# Side-chain swaps in a nanobody directed at a Fusobacterium RidA protein

The target was a RidA family protein from Fusobacterium, or possibly one domain of it. The site addressed by the binder, a nanobody (VHH), lay among its surface loops.

Target sequence: MKKIVYNVPENTRMTFPFSHAAEADGVIYLSGQPSMNLATGEFIDGNFEEQFEQCFKNLEAVLKAAELDNSNVIKCTVFLTDMRDFPLMNELYKKKFKNPYPARSCFSVTGLPMGAKVEIEMIAKR

Starting nanobody sequence: QVQLQESGGGLVQAGGSLRLSCAASERFFEDADSGWFRQAPGREREFLAQINWEDGEIYYAESVKDRTTISRDNAKNTVYLEMNNLNADDTGIYFCAARYPIGDYYYAYKAYWGQGTQVTVSS

Here is the predicted structure of the unmutated complex.
């Protein structure tokens, strides 16, 4: 089994010890994305909605690098730092997919990189 | 605080070339990833090229790699970008960047940007 990796921008060496996604046997595992500018590598601070939208923008760019889109997503995990954000997260989230929805886990953690309010990871299938 | 100054922009004919320079106010590039980005009107800033400080490896965006060269002159504390066969899609503001990994988290960069230099490609 060979591991294929995806990074956005393509051919950019990541300074950090992870790829934006890895694929084996048609299953694509996307790294969790907080509100990062993928082109510059800088964190984009903002309110919850702004950070959530950036997370999805990043994940969609990584999916596109693998020639996939949101319809290929079979699992999402949403990491929050405050469960009071769940209702707004859910409103924004439902706009990103059509039925049938992927499987989902959502829970709070003590903290996320750069003090992010949300981080989202995905598993996709070709 | 380090200051980066781009030069060499301006009006260029389609099919022509550009050569940009980025001078740092201090010996900043020795311990930063040195790079070039651009921003077209109405678009987000995009990566073009980078030289890693640690190992000197060079990276190019796939869309421009066949016509782009980045180089560095440490004695002059200057980074250069050369791009050939320009077209209208290359019009935009070109930014020099010095980027440092944020060490405690190894997850993001702290970036220092130049003011940018306008490049306009005409027919």
């Amino acid at each position: 089994m060979k591991k294929i990796v995806y990074n956005v921008p393509e051919n950019t060496r990541m300074t950090f010890p992870f790829s934006h996604a890895a694929e084996a046997d048609g299953v694509i595992y996307l790294s969790g994305q907080p509100s990062m500018n993928l082109a510059t590598g800088e964190f984009i601070d903002g309110n919850f909605e702004e950070q959530f939208e950036q997370c999805f923008k990043n994940l969609e760019a990584v999916l596109k690098a693998a020639e996939l889109d949101n319809s290929n997503v079979i699992k999402c995990t949403v990491f929050l730092t405050d469960m009071r954000d769940f209702p707004l997260m859910n409103e924004l989230y439902k706009k990103k997919f059509k039925n049938p929805y992927p499987a989902r886990s959502c829970f709070s953690v003590t903290g996320l990189p750069m003090g992010a309010k949300v981080e989202i990871e995905m598993i996709a299938k070709r | 605080q380090v200051q980066l100054q781009e030069s060499g922009g301006g009006l260029v004919q389609a099919g022509g070339s550009l050569r940009l320079s980025c001078a740092a106010s201090e010996r900043f590039f020795e311990d930063a990833d040195s790079g070039w980005f651009r921003q077209a009107p109405g678009r987000e800033r995009e990566f073009l090229a980078q030289i890693n400080w640690e190992d000197g490896e060079i990276y190019y965006a796939e869309s421009v790699k066949d016509r782009t060269t980045i180089s560095r002159d440490n004695a002059k504390n200057t980074v250069y970008l050369e791009m050939n066969n320009l077209n209208a899609d290359d019009t935009g503001i070109y930014f020099c960047a010095a980027r440092y990994p944020i060490g405690d988290y190894y997850y993001a960069y702290k970036a220092y940007w130049g003011q940018g230099t306008q490049v306009t490609v005409s027919s």

Residues are numbered sequentially along each chain, not by an antibody scheme. All structures and binding effects described here were predicted by computation rather than measured.

In the starting model, the nanobody's CDR3 lay against target residues including Thr15, Phe16, Met36, Gly41 and Met114. Its CDR2 met the target's Asn11 and Arg13, and its framework touched Thr40 and Glu42. Each variant was built from, and compared with, the best design so far, termed the working design.

## 1. Y109H

The CDR3 swap Y109H was predicted to diminish binding greatly. The nanobody's Tyr109 had hydrogen-bonded to target Thr15, packed against target Gly41 and formed a backbone hydrogen bond with that glycine. With histidine, no reliable pose emerged. The smaller, more polar ring may have been unable to span the two loops as tyrosine did.

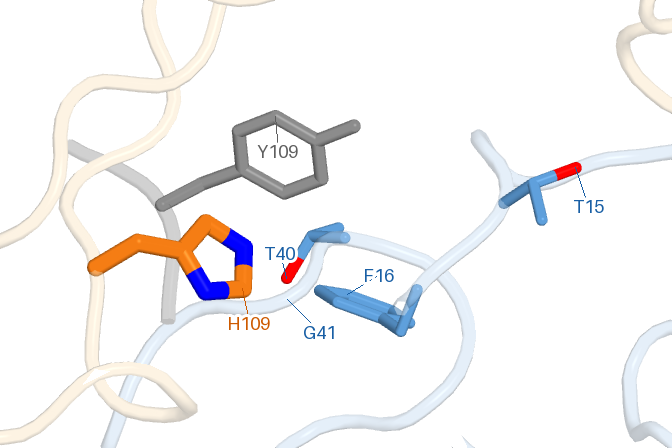
Y109H is shown near Thr15 and Gly41, with the old side chain in gray, the new one in orange and target residues in blue. These views use one predicted model apiece and draw its polar contacts as dashes; a bond that most other predictions lack is treated as absent in the text.

## 2. Y107N

The modelled interface deteriorated sharply with Y107N, also in CDR3. Tyrosine had rested on the target's Phe18, Pro34 and Pro113 and hydrogen-bonded to its Gly32 backbone. The asparagine variant could not be placed with confidence, suggesting that a short amide was a poor substitute for an aromatic ring on this nonpolar patch.

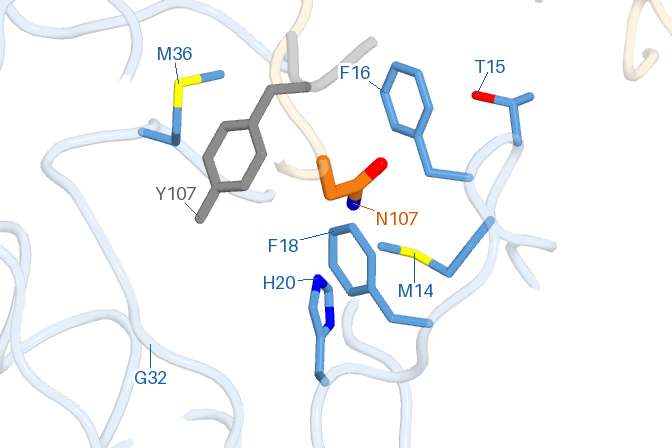
Y107N is shown with target residues including Phe18 and Gly32.

## 3. A108D

A108D was predicted to be strongly deleterious. The CDR3 alanine had nestled against target Met36 and Met114, whereas aspartate left the binding mode uncertain. A carboxylate held close to the backbone would probably lose water there without gaining a polar partner.

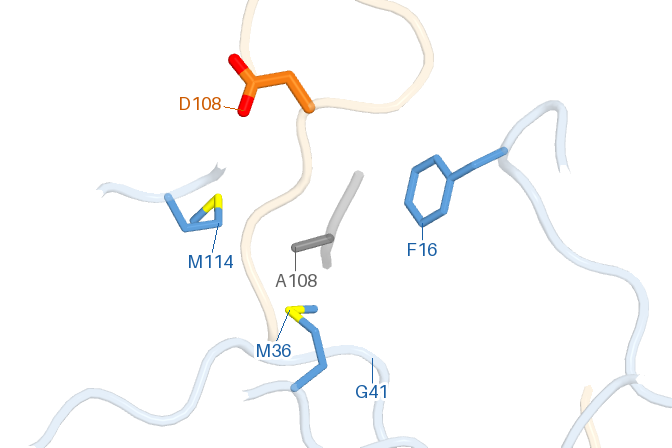
A108D is laid onto the earlier pose, near target Met36 and Met114.

## 4. A108I

Predicted binding was reduced by A108I, though less severely than by aspartate. Isoleucine matched the nonpolar character of the target methionines that alanine had touched, yet gave no dependable pose. Hydrophobicity was therefore insufficient, perhaps because this arrangement left little room for a branched side chain.

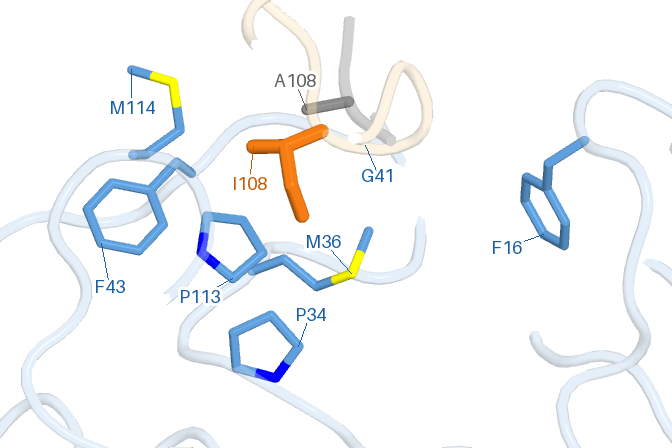
A108I is shown among target Phe16, Met36 and Met114.

## 5. S34M

S34M, in CDR1, was predicted to boost binding and became part of the working design. Neither serine nor methionine touched the target consistently, and the nanobody's Pro101 lost its packing on target Phe16. The contacts did not explain the gain, although methionine may have altered packing within the nanobody.

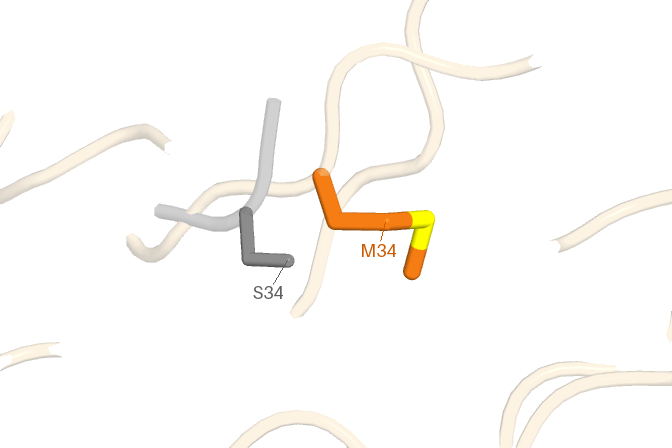
S34M is shown with no target residue close enough to be drawn.

## 6. R99V, I102L and A108S

The variant combining R99V, I102L and A108S in CDR3 was expected to be a much weaker binder. Arg99 had hydrogen-bonded to the backbone of target Thr40, while Ile102 and Ala108 had both touched target Met114. No convincing pose remained. Valine could not supply arginine's hydrogen bond, and serine added polarity beside the methionines, but the loss could not be assigned to one swap.

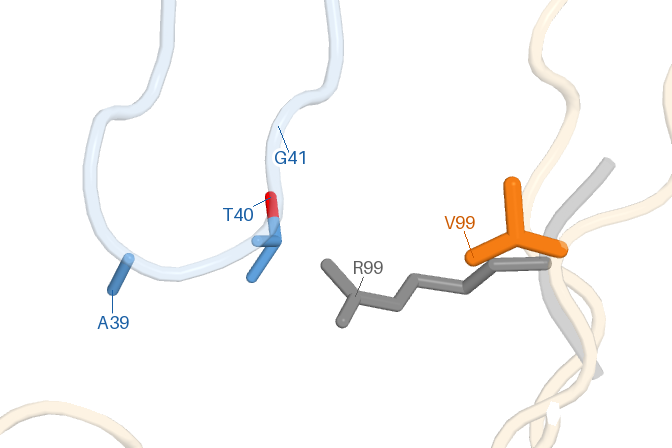
R99V is laid onto the earlier pose, beside target Ala39, Thr40 and Gly41.

## 7. Y107V, A108I and A111K

Together, Y107V, A108I and A111K greatly reduced predicted binding. The original CDR3 residues had packed, respectively, on the target's Phe18 patch, its methionine pair and Glu42. Lysine might have paired with that glutamate, but the complex was too uncertain to tell. Removing the aromatic ring and repeating the unfavorable isoleucine swap could both have contributed.

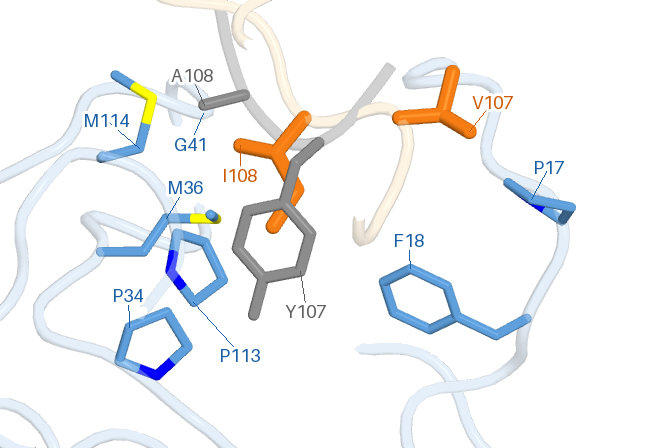
Y107V and A108I are shown near target Phe18, Pro34, Met36 and Met114.

## 8. Y109T

Y109T caused a large deterioration in the modelled interface. In the working design, Tyr109 packed on target Thr15, Phe16 and Gly41, with hydrogen bonds to Thr15 and the Gly41 backbone. Threonine retained a hydroxyl but yielded no trustworthy pose. Taken with the histidine result, this suggested that tyrosine's reach and broad ring both mattered.

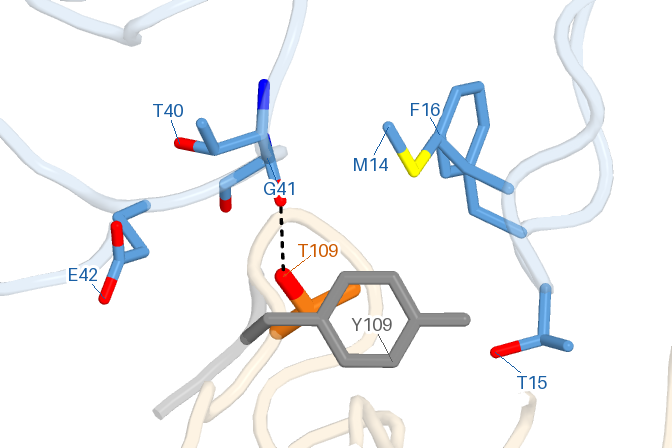
Y109T is shown near target Thr15, Phe16 and Gly41.

## 9. I102A, Y106L and A108H

The CDR3 combination I102A, Y106L and A108H was predicted to be highly deleterious. Ile102 had packed on target Met114, Tyr106 on target Phe16, and Ala108 on both target methionines. The variant had no well-defined placement. Trimming two side chains while enlarging a third plausibly spoiled the fit, though their separate effects were unresolved.

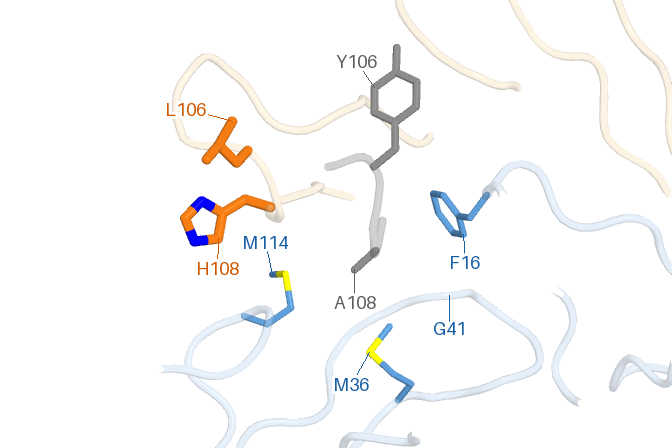
A108H and Y106L are laid onto the earlier pose, near target Phe16, Met36 and Met114.

## 10. R99M, Y106W and Y107R

R99M, Y106W and Y107R were jointly predicted to diminish binding. The pose shifted, and Trp106 took over Tyr107's patch of target Phe18, Pro34 and Pro113, also reaching Met114. Arg107 instead hydrogen-bonded to target Thr15 and lay against Phe16, which Tyr106 had previously touched.

Met99 only grazed target Thr40, without arginine's hydrogen bond, and Ala108 lost target Met36. Tyr109 gained a backbone hydrogen bond with target Phe43, but the new contacts apparently did not offset the losses.

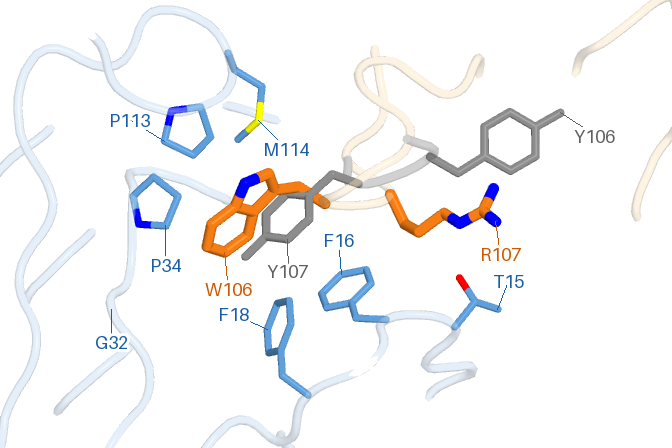
Y106W and Y107R are shown near target Thr15, Phe16, Phe18 and Pro113, with the old binder laid onto the new pose.

## 11. A108N

With A108N, the nanobody was expected to be a far weaker binder. Alanine's packing on target Met36 and Met114 gave way to an unreliable pose. Since asparagine resembles aspartate but is neutral, negative charge alone was unlikely to explain this position's sensitivity.

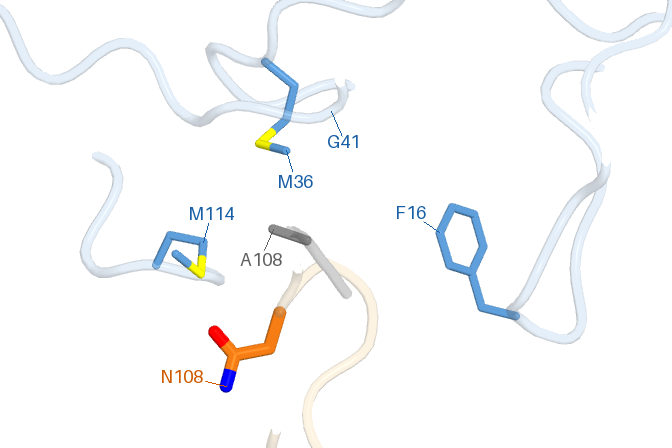
A108N is shown between target Met36 and Met114.

## 12. I102L

Predicted binding was essentially unchanged by I102L, which was not retained. Leucine packed on target Met114 as isoleucine had, and the nanobody's Tyr106 gained contact with target Pro113. Either aliphatic shape seemed adequate, making this swap an unlikely sole cause of the loss in variant 6.

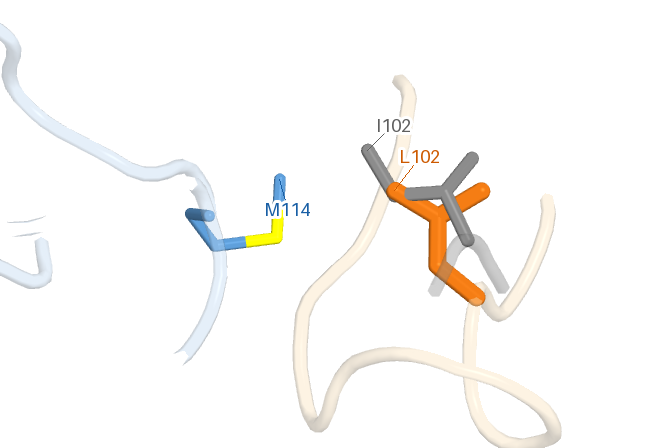
I102L is shown beside target Met114.

## 13. Q50E

The modelled interface improved with Q50E in CDR2, and the working design now carried it alongside S34M. Glutamine had made no persistent target contact, whereas the similarly sized glutamate formed a salt bridge with target Arg13.

In the framework, Glu46 gained a hydrogen bond to target Asn11, Ala61 packed on that asparagine and Phe47 packed on Arg13, although Phe37 lost target Thr40. The added charge probably helped to seat this target loop against the nanobody.

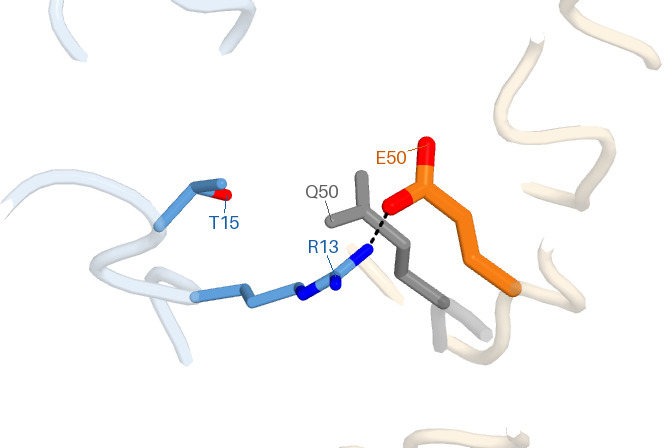
Q50E is shown with target Arg13 and Thr15.

## 14. A108R

A108R was predicted to diminish binding substantially. Arginine kept alanine's contact with target Met114 but lost Met36, while the nanobody's Phe37 regained target Thr40. In this setting, the long charged side chain seemed to sacrifice close packing without finding a polar partner.

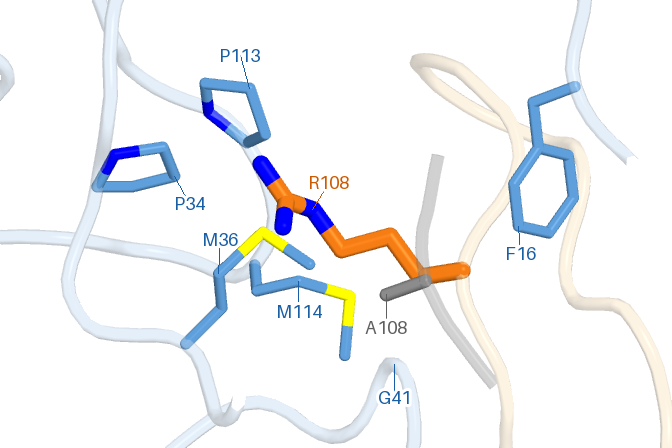
A108R is shown among target residues including Met36, Pro113 and Met114.

## 15. P101F, A108R and A111I

The combination of P101F, A108R and A111I in CDR3 was predicted to be beneficial, and all three were retained. Phe101 and Ile111 offered larger nonpolar surfaces to the same partners as before, target Phe16 and Glu42 respectively. The pose shifted, and Arg108 both packed on target Met114 and hydrogen-bonded to its backbone.

The nanobody's Arg99 exchanged its hydrogen bond to the target Thr40 backbone for one to Thr15, and framework Phe37 and Glu44 met target Thr40 and Ala39. Binder Asp33 lost a salt bridge with target Arg13, and Ile102 left target Met114. Because A108R alone had been unfavorable, one or both companion swaps probably enabled a pose that accommodated it.

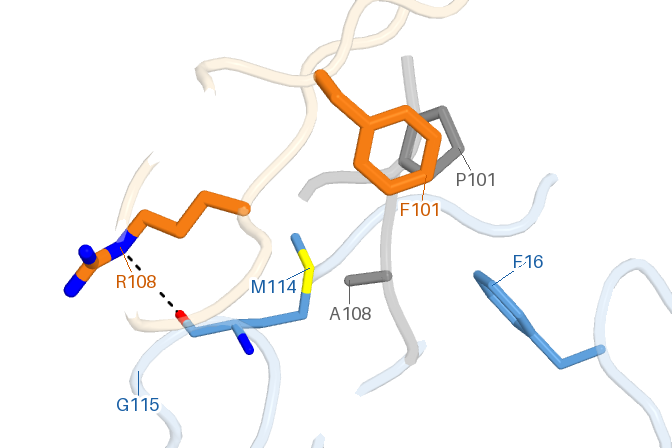
A108R and P101F are shown near target Phe16, Met114 and Gly115, with the old binder laid onto the new pose.

## The resulting design

The best design overall carried S34M, Q50E, P101F, A108R and A111I. Its interface was modelled with confidence, and predicted binding was greatly improved over the start.

Final nanobody sequence: QVQLQESGGGLVQAGGSLRLSCAASERFFEDADMGWFRQAPGREREFLAEINWEDGEIYYAESVKDRTTISRDNAKNTVYLEMNNLNADDTGIYFCAARYFIGDYYYRYKIYWGQGTQVTVSS

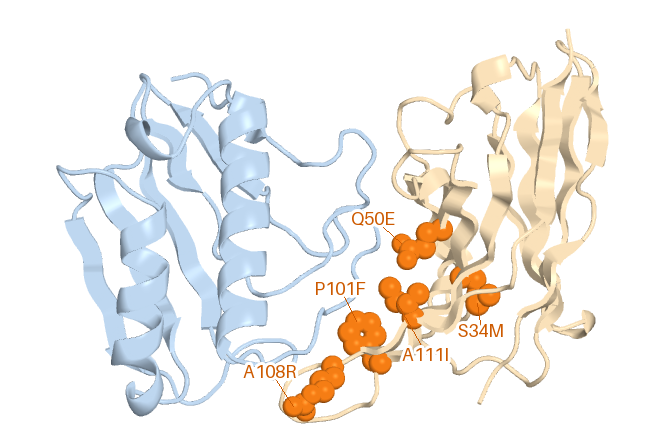
The final complex is shown with the target in pale blue, the binder in pale orange and side chains that differ from the start as orange spheres.

## What the target wants from a binder

The predictions favored an acidic residue at binder position 50, paired with target Arg13 and flanked by aromatic Phe47 and Tyr59. Nearby, the binder's Glu46 and Ser63 supplied hydrogen bonds to target Asn11. Framework Phe37 and Trp113, with Ile111, covered the target's Thr40–Glu42 loop. Methionine was preferred to serine at binder position 34, without evident target contact.

In CDR3, the favored arrangement placed Arg99 on target Thr15, Phe101 on Phe16, Tyr109 on Gly41 and Met114, and Tyr106 on Met114 and Gly115. Position 102 tolerated isoleucine or leucine. Position 108 favored alanine over every single swap tried, with arginine helpful only as part of the combination with Phe101 and Ile111.

The predictions argued against short polar or branched residues at 108 and smaller replacements for Tyr109. Every variant lacking Tyr107 also fared worse, although that residue was not among the final contacts.